Shaping a minibinder against a TIGR01244 family phosphatase

A tryptophan, with its broad aromatic ring, sits on a strand of the TIGR01244 family phosphatase from Phenylobacterium glaciei. It shares the binding site with a glycine-rich loop, several arginines and nonpolar side chains from nearby helices.

The target sequence, possibly one domain of the protein: MIEFRRVTDQLSVSPQITLEDLQRAADLGFKLVINNRPDGEDAAQPTSAQVETAAKAAGLAYAYIPVRGGPTQDQVAQERSILENSEGPVLAFCRSGTRSIITWSLGEAMDGARSRDELVELGQQAGYDLNGVLPASKVRAMAAKTGDHFWLSHSNQGMKWARGPRPAGPVRRARSWPS

The starting design, a four-helix minibinder of 70 residues: PPPPDDAADLRDLMGMSPEELFQFLLILLIISGPEEFFQLMRRWMAGLSPEERERFEEIIRQVMEHARRQ

Modelled complex:
Amino acid sequence: MIEFRRVTDQLSVSPQITLEDLQRAADLGFKLVINNRPDGEDAAQPTSAQVETAAKAAGLAYAYIPVRGGPTQDQVAQERSILENSEGPVLAFCRSGTRSIITWSLGEAMDGARSRDELVELGQQAGYDLNGVLPASKVRAMAAKTGDHFWLSHSNQGMKWARGPRPAGPVRRARSWPS
Amino acid sequence: PPPPDDAADLRDLMGMSPEELFQFLLILLIISGPEEFFQLMRRWMAGLSPEERERFEEIIRQVMEHARRQ
């Protein structure tokens, strides 16, 4: 029986589930399943259509967000919106659960909701090592507190991160790459 | 035993379209800034073939070019 690995009160992740696991997820109180595994990665894997049918039969909502390697910005945003709007706990899966927890963790980091250390700890508690994927975040304290934007700017020493309200000068001019 | 699944599946990074890979790497750059971003990129590229590394480096150049134009 595959383990549904708790990350937070609202999210668990899992390796590839069976169709029978969808009723078990419903019985455990999950309200929605996210399938992060692209169809056709393994000949034996259930298709998204099969998972959707079984999820609906179990009374679960279903979303298909197929992540290959790592998520795009749109996929991170889509998954975050689903988690925010879900009526209860969500189960996400891919081949091993790794893409599912990465997609969630990048959404947390981009919003500044949790630090890298917090995300690594939650990952470890669920059985995933996020140290190799999550860079140290520069965003959390600034974005969460003030609504400031981060942007890249040019300086005498090359590209640098900046914080705070967008500067009027550099943003107003077209830039060319230095040679 | 199955290999450890300890990051984005590196075998699958090379299966991403250039546009998908660009968007994923841009997230990482936005979150971390260039110093931490390049440390991560060096670590990942160490596991790639020379051809895969060259492709990956080209996408990194495109991400940095995009970020400079912002």
């Amino acid at each position: 029986m595959i383990e549904f690995r708790r990350v937070t009160d609202q999210l668990s992740v899992s390796p590839q589930i069976t169709l029978e696991d969808l009723q078990r997820a419903a019985d455990l109180g999950f309200k929605l399943v996210i399938n992060n595994r692209p169809d056709g990665e393994d000949a034996a894997q259930p298709t998204s259509a099969q998972v959707e049918t079984a999820a609906k039969a179990a009374g679960l909502a279903y979303a298909y967000i197929p992540v290959r390697g790592g998520p795009t910005q749109d996929q991170v945003a889509q998954e975050r919106s689903i988690l925010e709007n879900s009526e209860g706990p969500v189960l996400a899966f891919c081949r091993s659960g790794t893409r599912s927890i990465i997609t969630w963790s990048l959404g947390e980091a981009m919003d500044g909701a949790r630090s890298r250390d917090e995300l690594v700890e939650l990952g470890q508690q669920a059985g995933y090592d996020l140290n190799g994927v999550l860079p140290a975040s520069k965003v959390r304290a600034m974005a969460a507190k003030t609504g400031d934007h981060f942007w890249l700017s040019h300086s005498n020493q090359g590209m640098k991160w900046a914080r705070g309200p967008r500067p009027a000068g550099p943003v107003r001019r077209a830039r060319s790459w230095p040679s | 035993p199955p290999p450890p699944d300890d990051a984005a599946d590196l075998r699958d990074l090379m299966g991403m379209s250039p546009e998908e890979l660009f968007q994923f790497l841009l997230i990482l750059l936005i979150i971390s800034g260039p110093e931490e971003f390049f440390q991560l990129m060096r670590r990942w590229m160490a596991g790639l073939s020379p051809e895969e590394r060259e492709r990956f480096e080209e996408i990194i150049r495109q991400v940095m070019e995009h970020a400079r134009r912002q």

All structures and binding outcomes here are computer predictions, not measurements. Each candidate is made from, and compared with, the best design so far, called the parent sequence.

Candidate L40E/H66R/R68K underperforms the parent sequence in silico. Binder L40, on helix 3, grazes target G132, V133 and P135, while binder H66 and R68, on helix 4, make no lasting contact. The mutant cannot be placed reliably on the target. A charge beside that nonpolar patch is a plausible cause, but the mutations are not tested separately.

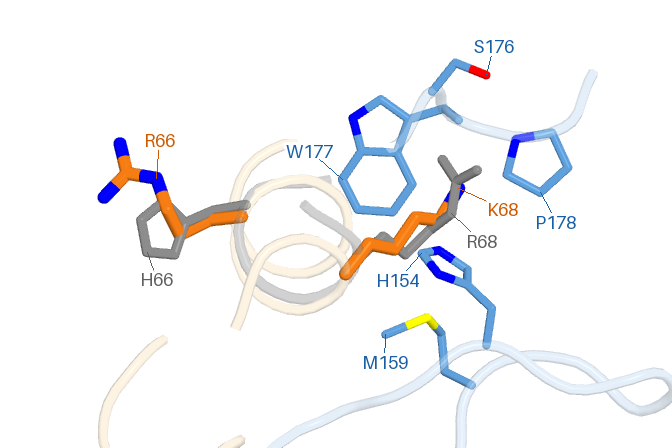
Binder R68K and H66R overlaid on the earlier pose, with old side chains gray, new ones orange, and target H154, M159 and W177 blue. Throughout, dashed lines are the polar contacts of just the one model drawn; the text goes by what most predictions agree on, which may be fewer bonds.

Mutation A67L underperforms by a wide margin. Binder A67, on helix 4, has no regular partner on the target, yet leucine leaves the binding mode uncertain. The contacts do not explain this result.

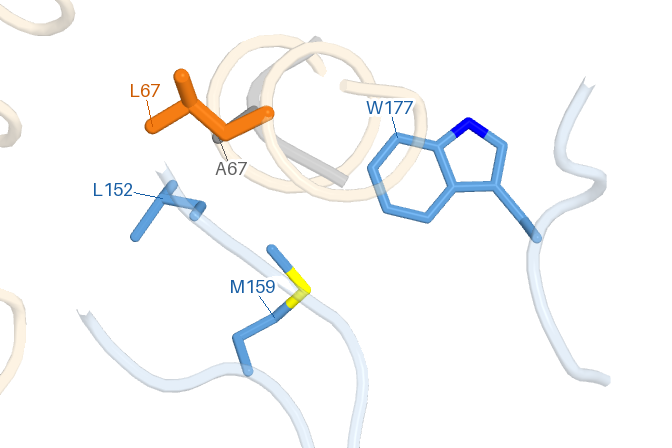
A67L overlaid on the earlier pose, with target L152, M159 and W177.

With D5A, the design roughly matches the parent sequence. Binder D5, on helix 1, rests against target T98 and hydrogen-bonds to it through the backbone. Alanine keeps the packing without the bond, which suggests that the bond contributes little.

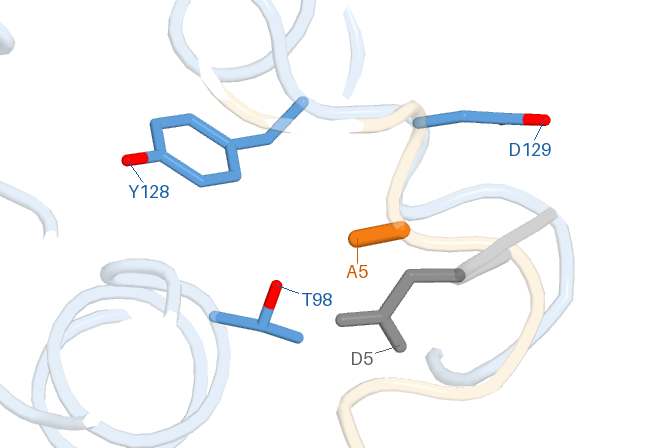
D5A with target T98, Y128 and D129, the old binder overlaid on the new pose.

At the same position, D5S performs about level with the parent sequence. Serine only brushes target S96 and T98, so close packing here appears dispensable. The parent sequence keeps its aspartate.

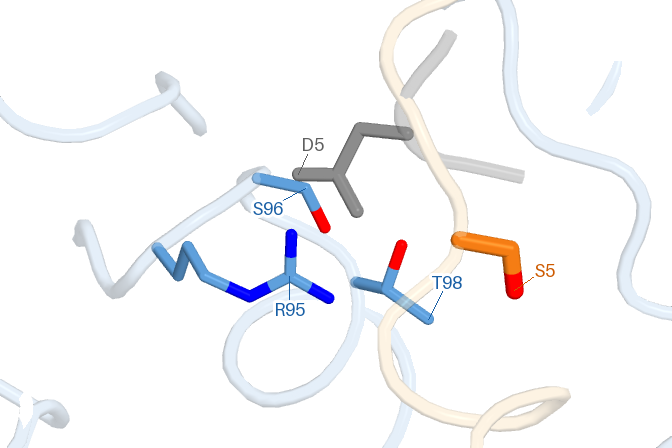
D5S with target R95, S96 and T98.

Candidate I27H underperforms heavily in silico. Binder I27, on helix 2, lies against target Q73, L106 and M110, and with histidine no dependable complex is predicted. A flat, polar ring is probably a poor substitute for a branched hydrocarbon next to leucine and methionine.

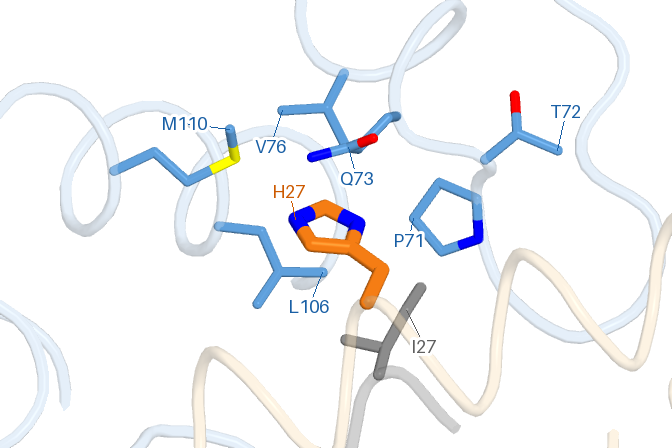
I27H with target Q73, V76, L106 and M110.

The combination A7G/E36Y/E65F greatly underperforms the parent sequence. Binder A7, on helix 1, lightly touches target T98 and V133. Binder E36, on helix 3, meets target A136, and binder E65, on helix 4, has no stable contact. The mutant finds no convincing placement. Glycine may loosen its helix, or tyrosine may crowd the target loop, but neither effect is isolated.

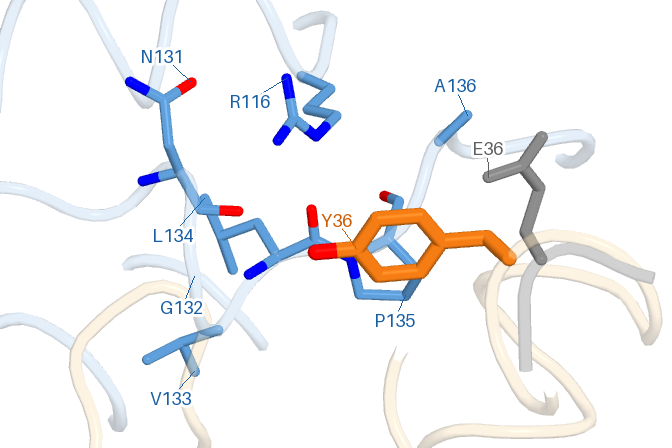
E36Y overlaid on the earlier pose, with target R116, P135 and A136.

Candidate A7E/D12F/M16Y/E36L underperforms severely in silico. Besides altering binder positions 7 and 36, it replaces helix 1 residues D12, which forms a salt bridge with target R99, and M16, which lies along target R68, G69 and G70. Its pose is unresolved. Removing binder D12 could ease repulsion from target E41, but the lost charge pair and the added aromatic bulk may cost more.

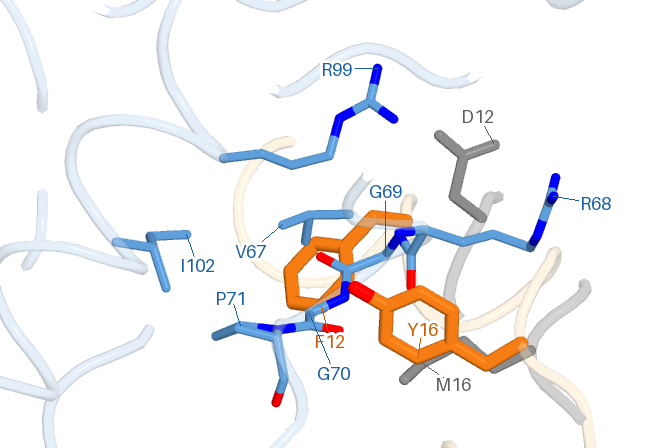
D12F and M16Y overlaid on the earlier pose, with target R68, G69, G70 and R99.

Candidate E20Q/Q23S/L26Q outperforms the parent sequence in silico by a wide margin and replaces it. All three positions lie on helix 2. Binder Q20 and S23 stay against target T72, as their predecessors do, and S23 adds a hydrogen bond to the backbone of target Q73. Where binder L26 has no steady partner, Q26 also hydrogen-bonds to target Q73.

The binder shifts, so that its D6 gains a hydrogen bond to target S96 and its D9 loses a salt bridge with target R95. Neutral hydroxyl and amide groups can both donate and accept hydrogen bonds, which probably suits the polar patch around target Q73, although the credit belongs to the set as a whole.

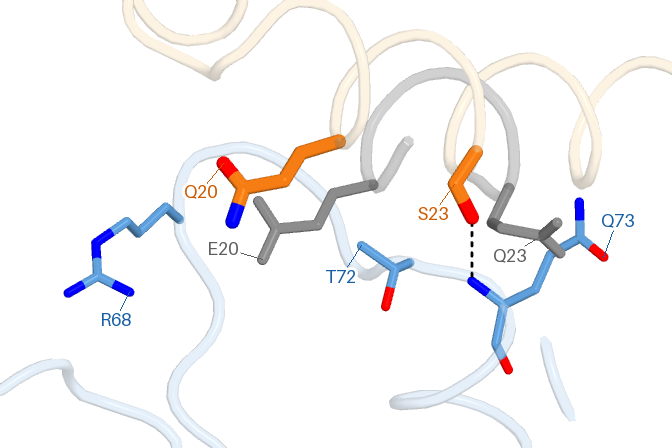
Q23S and E20Q with target R68, T72 and Q73.

The set F24L/L29K/L40R/R68K strongly underperforms the new parent sequence. On helix 2, binder F24 fits against target G70, P71 and L106, and the backbone of binder L29 hydrogen-bonds to target W161. Binder L40 skims the loop around target P135, while binder R68 has no lasting contact. No trustworthy pose emerges. Losing the aromatic ring and putting charges beside nonpolar surfaces could both contribute.

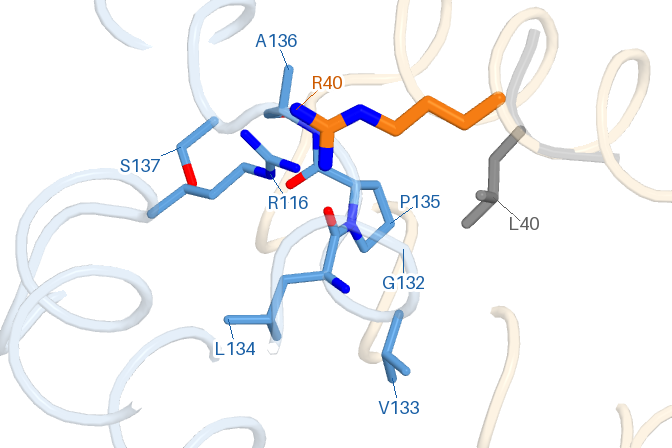
L40R overlaid on the earlier pose, with target R116, V133 and P135.

On its own, L28S underperforms sharply in silico. Binder L28, on helix 2, sits against target P135, and the serine mutant cannot be positioned with confidence. A small polar side chain presumably fails to cover the nonpolar proline ring.

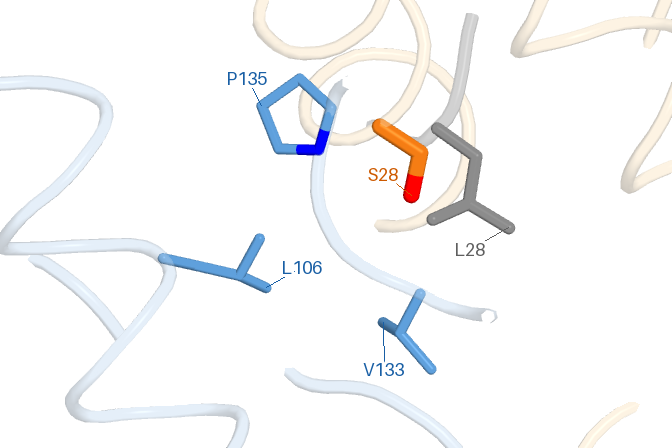
L28S with target L106, V133 and P135.

Mutation I30K outperforms the parent sequence in silico and is carried forward. Binder I30, on helix 2, contacts target L152, whereas lysine hydrogen-bonds to target Q73 in a shifted pose. Its long, flexible chain ends in a donor group, which likely helps it join binder S23 and Q26 around that glutamine.

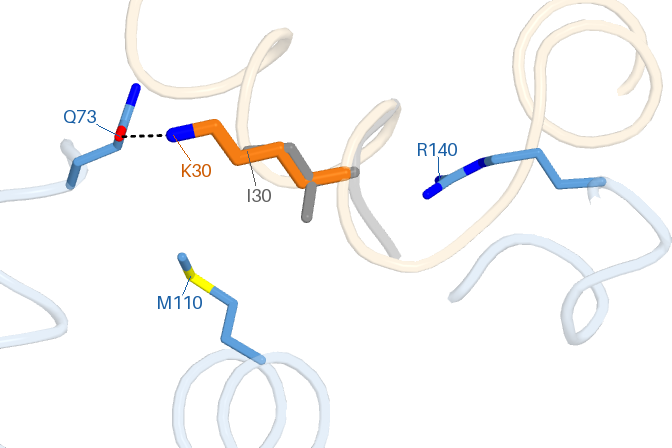
I30K with target Q73, M110 and R140, the old binder overlaid on the new pose.

Candidate M45A is about on a par with the parent sequence and is not kept. Neither methionine nor alanine at this helix 3 position engages the target consistently, which fits the neutral result.

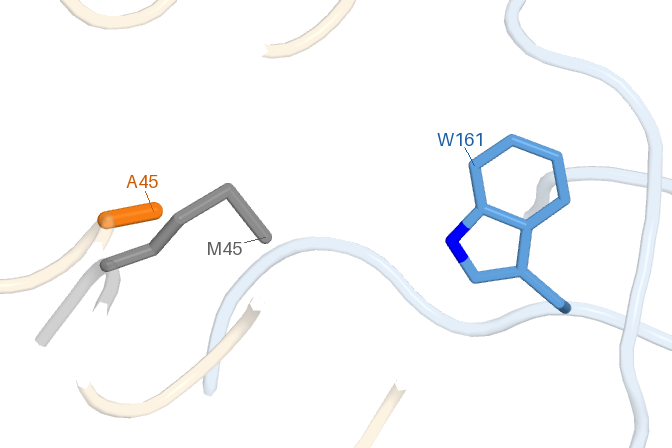
M45A with target W161.

Together, D6F/M16Q/E36D underperform the parent sequence by a large margin. On helix 1, binder position 6 trades a salt bridge with target R95, present in the current pose, for packing against target I102 and V133. Binder Q16 only grazes target R68, where methionine also covers target G69 and G70. Binder D36 still meets target A136. The pose moves, bringing binder W44 against target V133 and binder M64 against target L152. These mixed gains and losses do not reveal which mutation is costly.

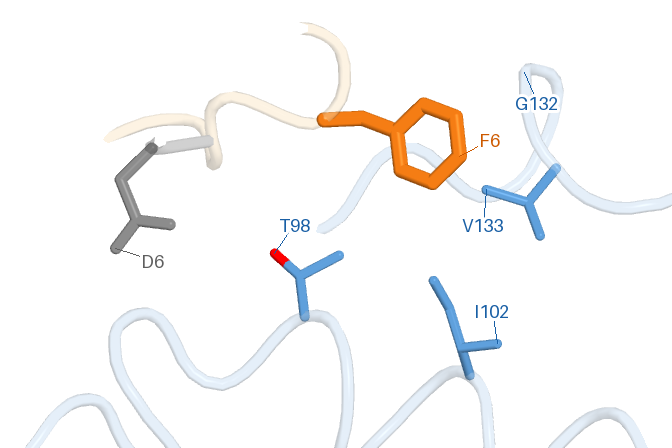
D6F with target T98, I102, G132 and V133, the old binder overlaid on the new pose.

Taken alone, D6F roughly ties with the parent sequence in silico, which stays unchanged. The pose shifts, and phenylalanine again exchanges the salt bridge to target R95 for contact with target I102 and V133. The trade appears even, so D6F by itself does not account for the preceding loss.

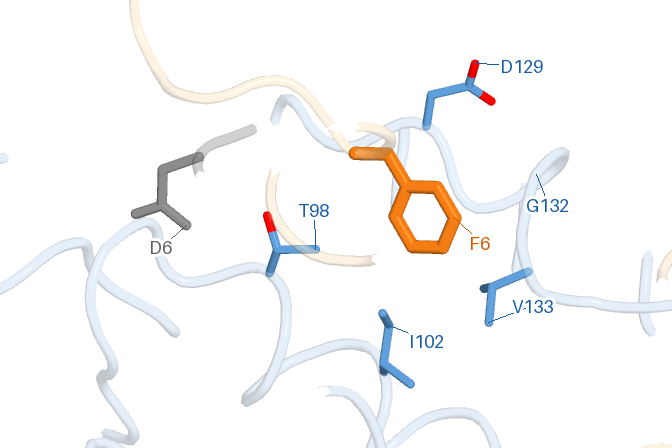
D6F with target I102, D129 and V133, the old binder overlaid on the new pose.

Candidate D6F/M16Q/F22M/L40S outperforms the parent sequence in silico and takes its place. Binder F6 again settles against target I102 and V133, and binder Q16 keeps only a light touch on target R68. Binder position 22, on helix 2, has no stable contact before or after, while binder S40 meets target P135, as leucine does in the parent sequence. As the pose adjusts, binder P3 reaches target D129 and V133, binder D5 hydrogen-bonds to target S96, and binder I31 leaves target P135.

No single mutation can claim the gain. Since D6F/M16Q appears in both an improved and a much poorer candidate, E36D may be harmful, or F22M and L40S may offset a cost of that pair.

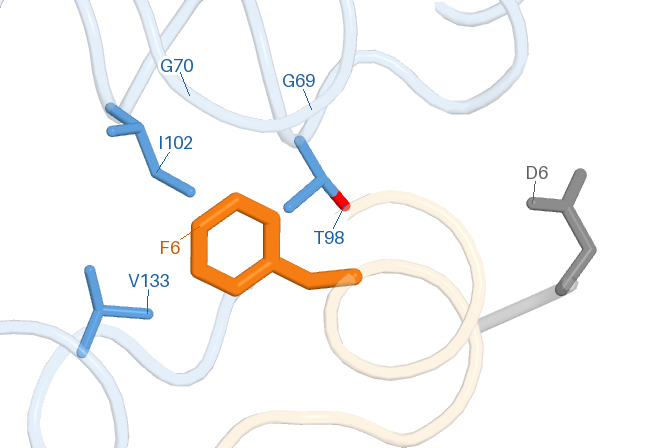
D6F with target G69, T98, I102 and V133, the old binder overlaid on the new pose.

This candidate is the best overall and far outperforms the starting design in silico. It carries D6F/M16Q/E20Q/F22M/Q23S/L26Q/I30K/L40S, and its interface is predicted with confidence.

The final sequence: PPPPDFAADLRDLMGQSPEQLMSFLQILLKISGPEEFFQSMRRWMAGLSPEERERFEEIIRQVMEHARRQ

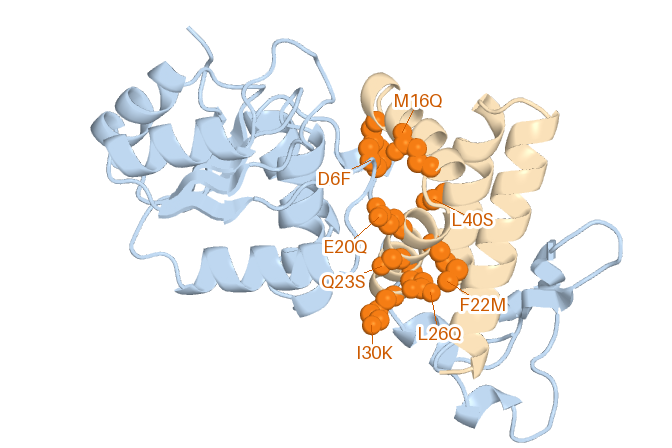
The final complex, with the target pale blue, the binder pale orange and side chains that differ from the start as orange spheres.

The predictions favor a nonpolar face on binder helix 2: an aromatic F24 against target G70, P71 and L106, aliphatic I27 and I31 against the helix bearing target M110, and L28 over target P135. Beside that face, they favor polar side chains at binder positions 20, 23 and 26, which meet target T72 and Q73. Lysine is also preferred at binder position 30, although its hydrogen bond does not persist in the final model.

Around this core, binder F6 covers target I102 and V133, binder W44 hydrogen-bonds to the backbone of target G132, and binder D9 pairs with target R95 and R99. Binder P34 and F38 rest against the target's tryptophan, W161. Most of these outer contacts are untested by mutation, while binder positions 5 and 45 tolerate small replacements.

The predictions most clearly disfavor the polar replacements tried at binder positions 27 and 28, and leucine at 67. They also caution against a charge at binder position 40 and against replacing binder F24 or E36, though that evidence comes only from combined mutations.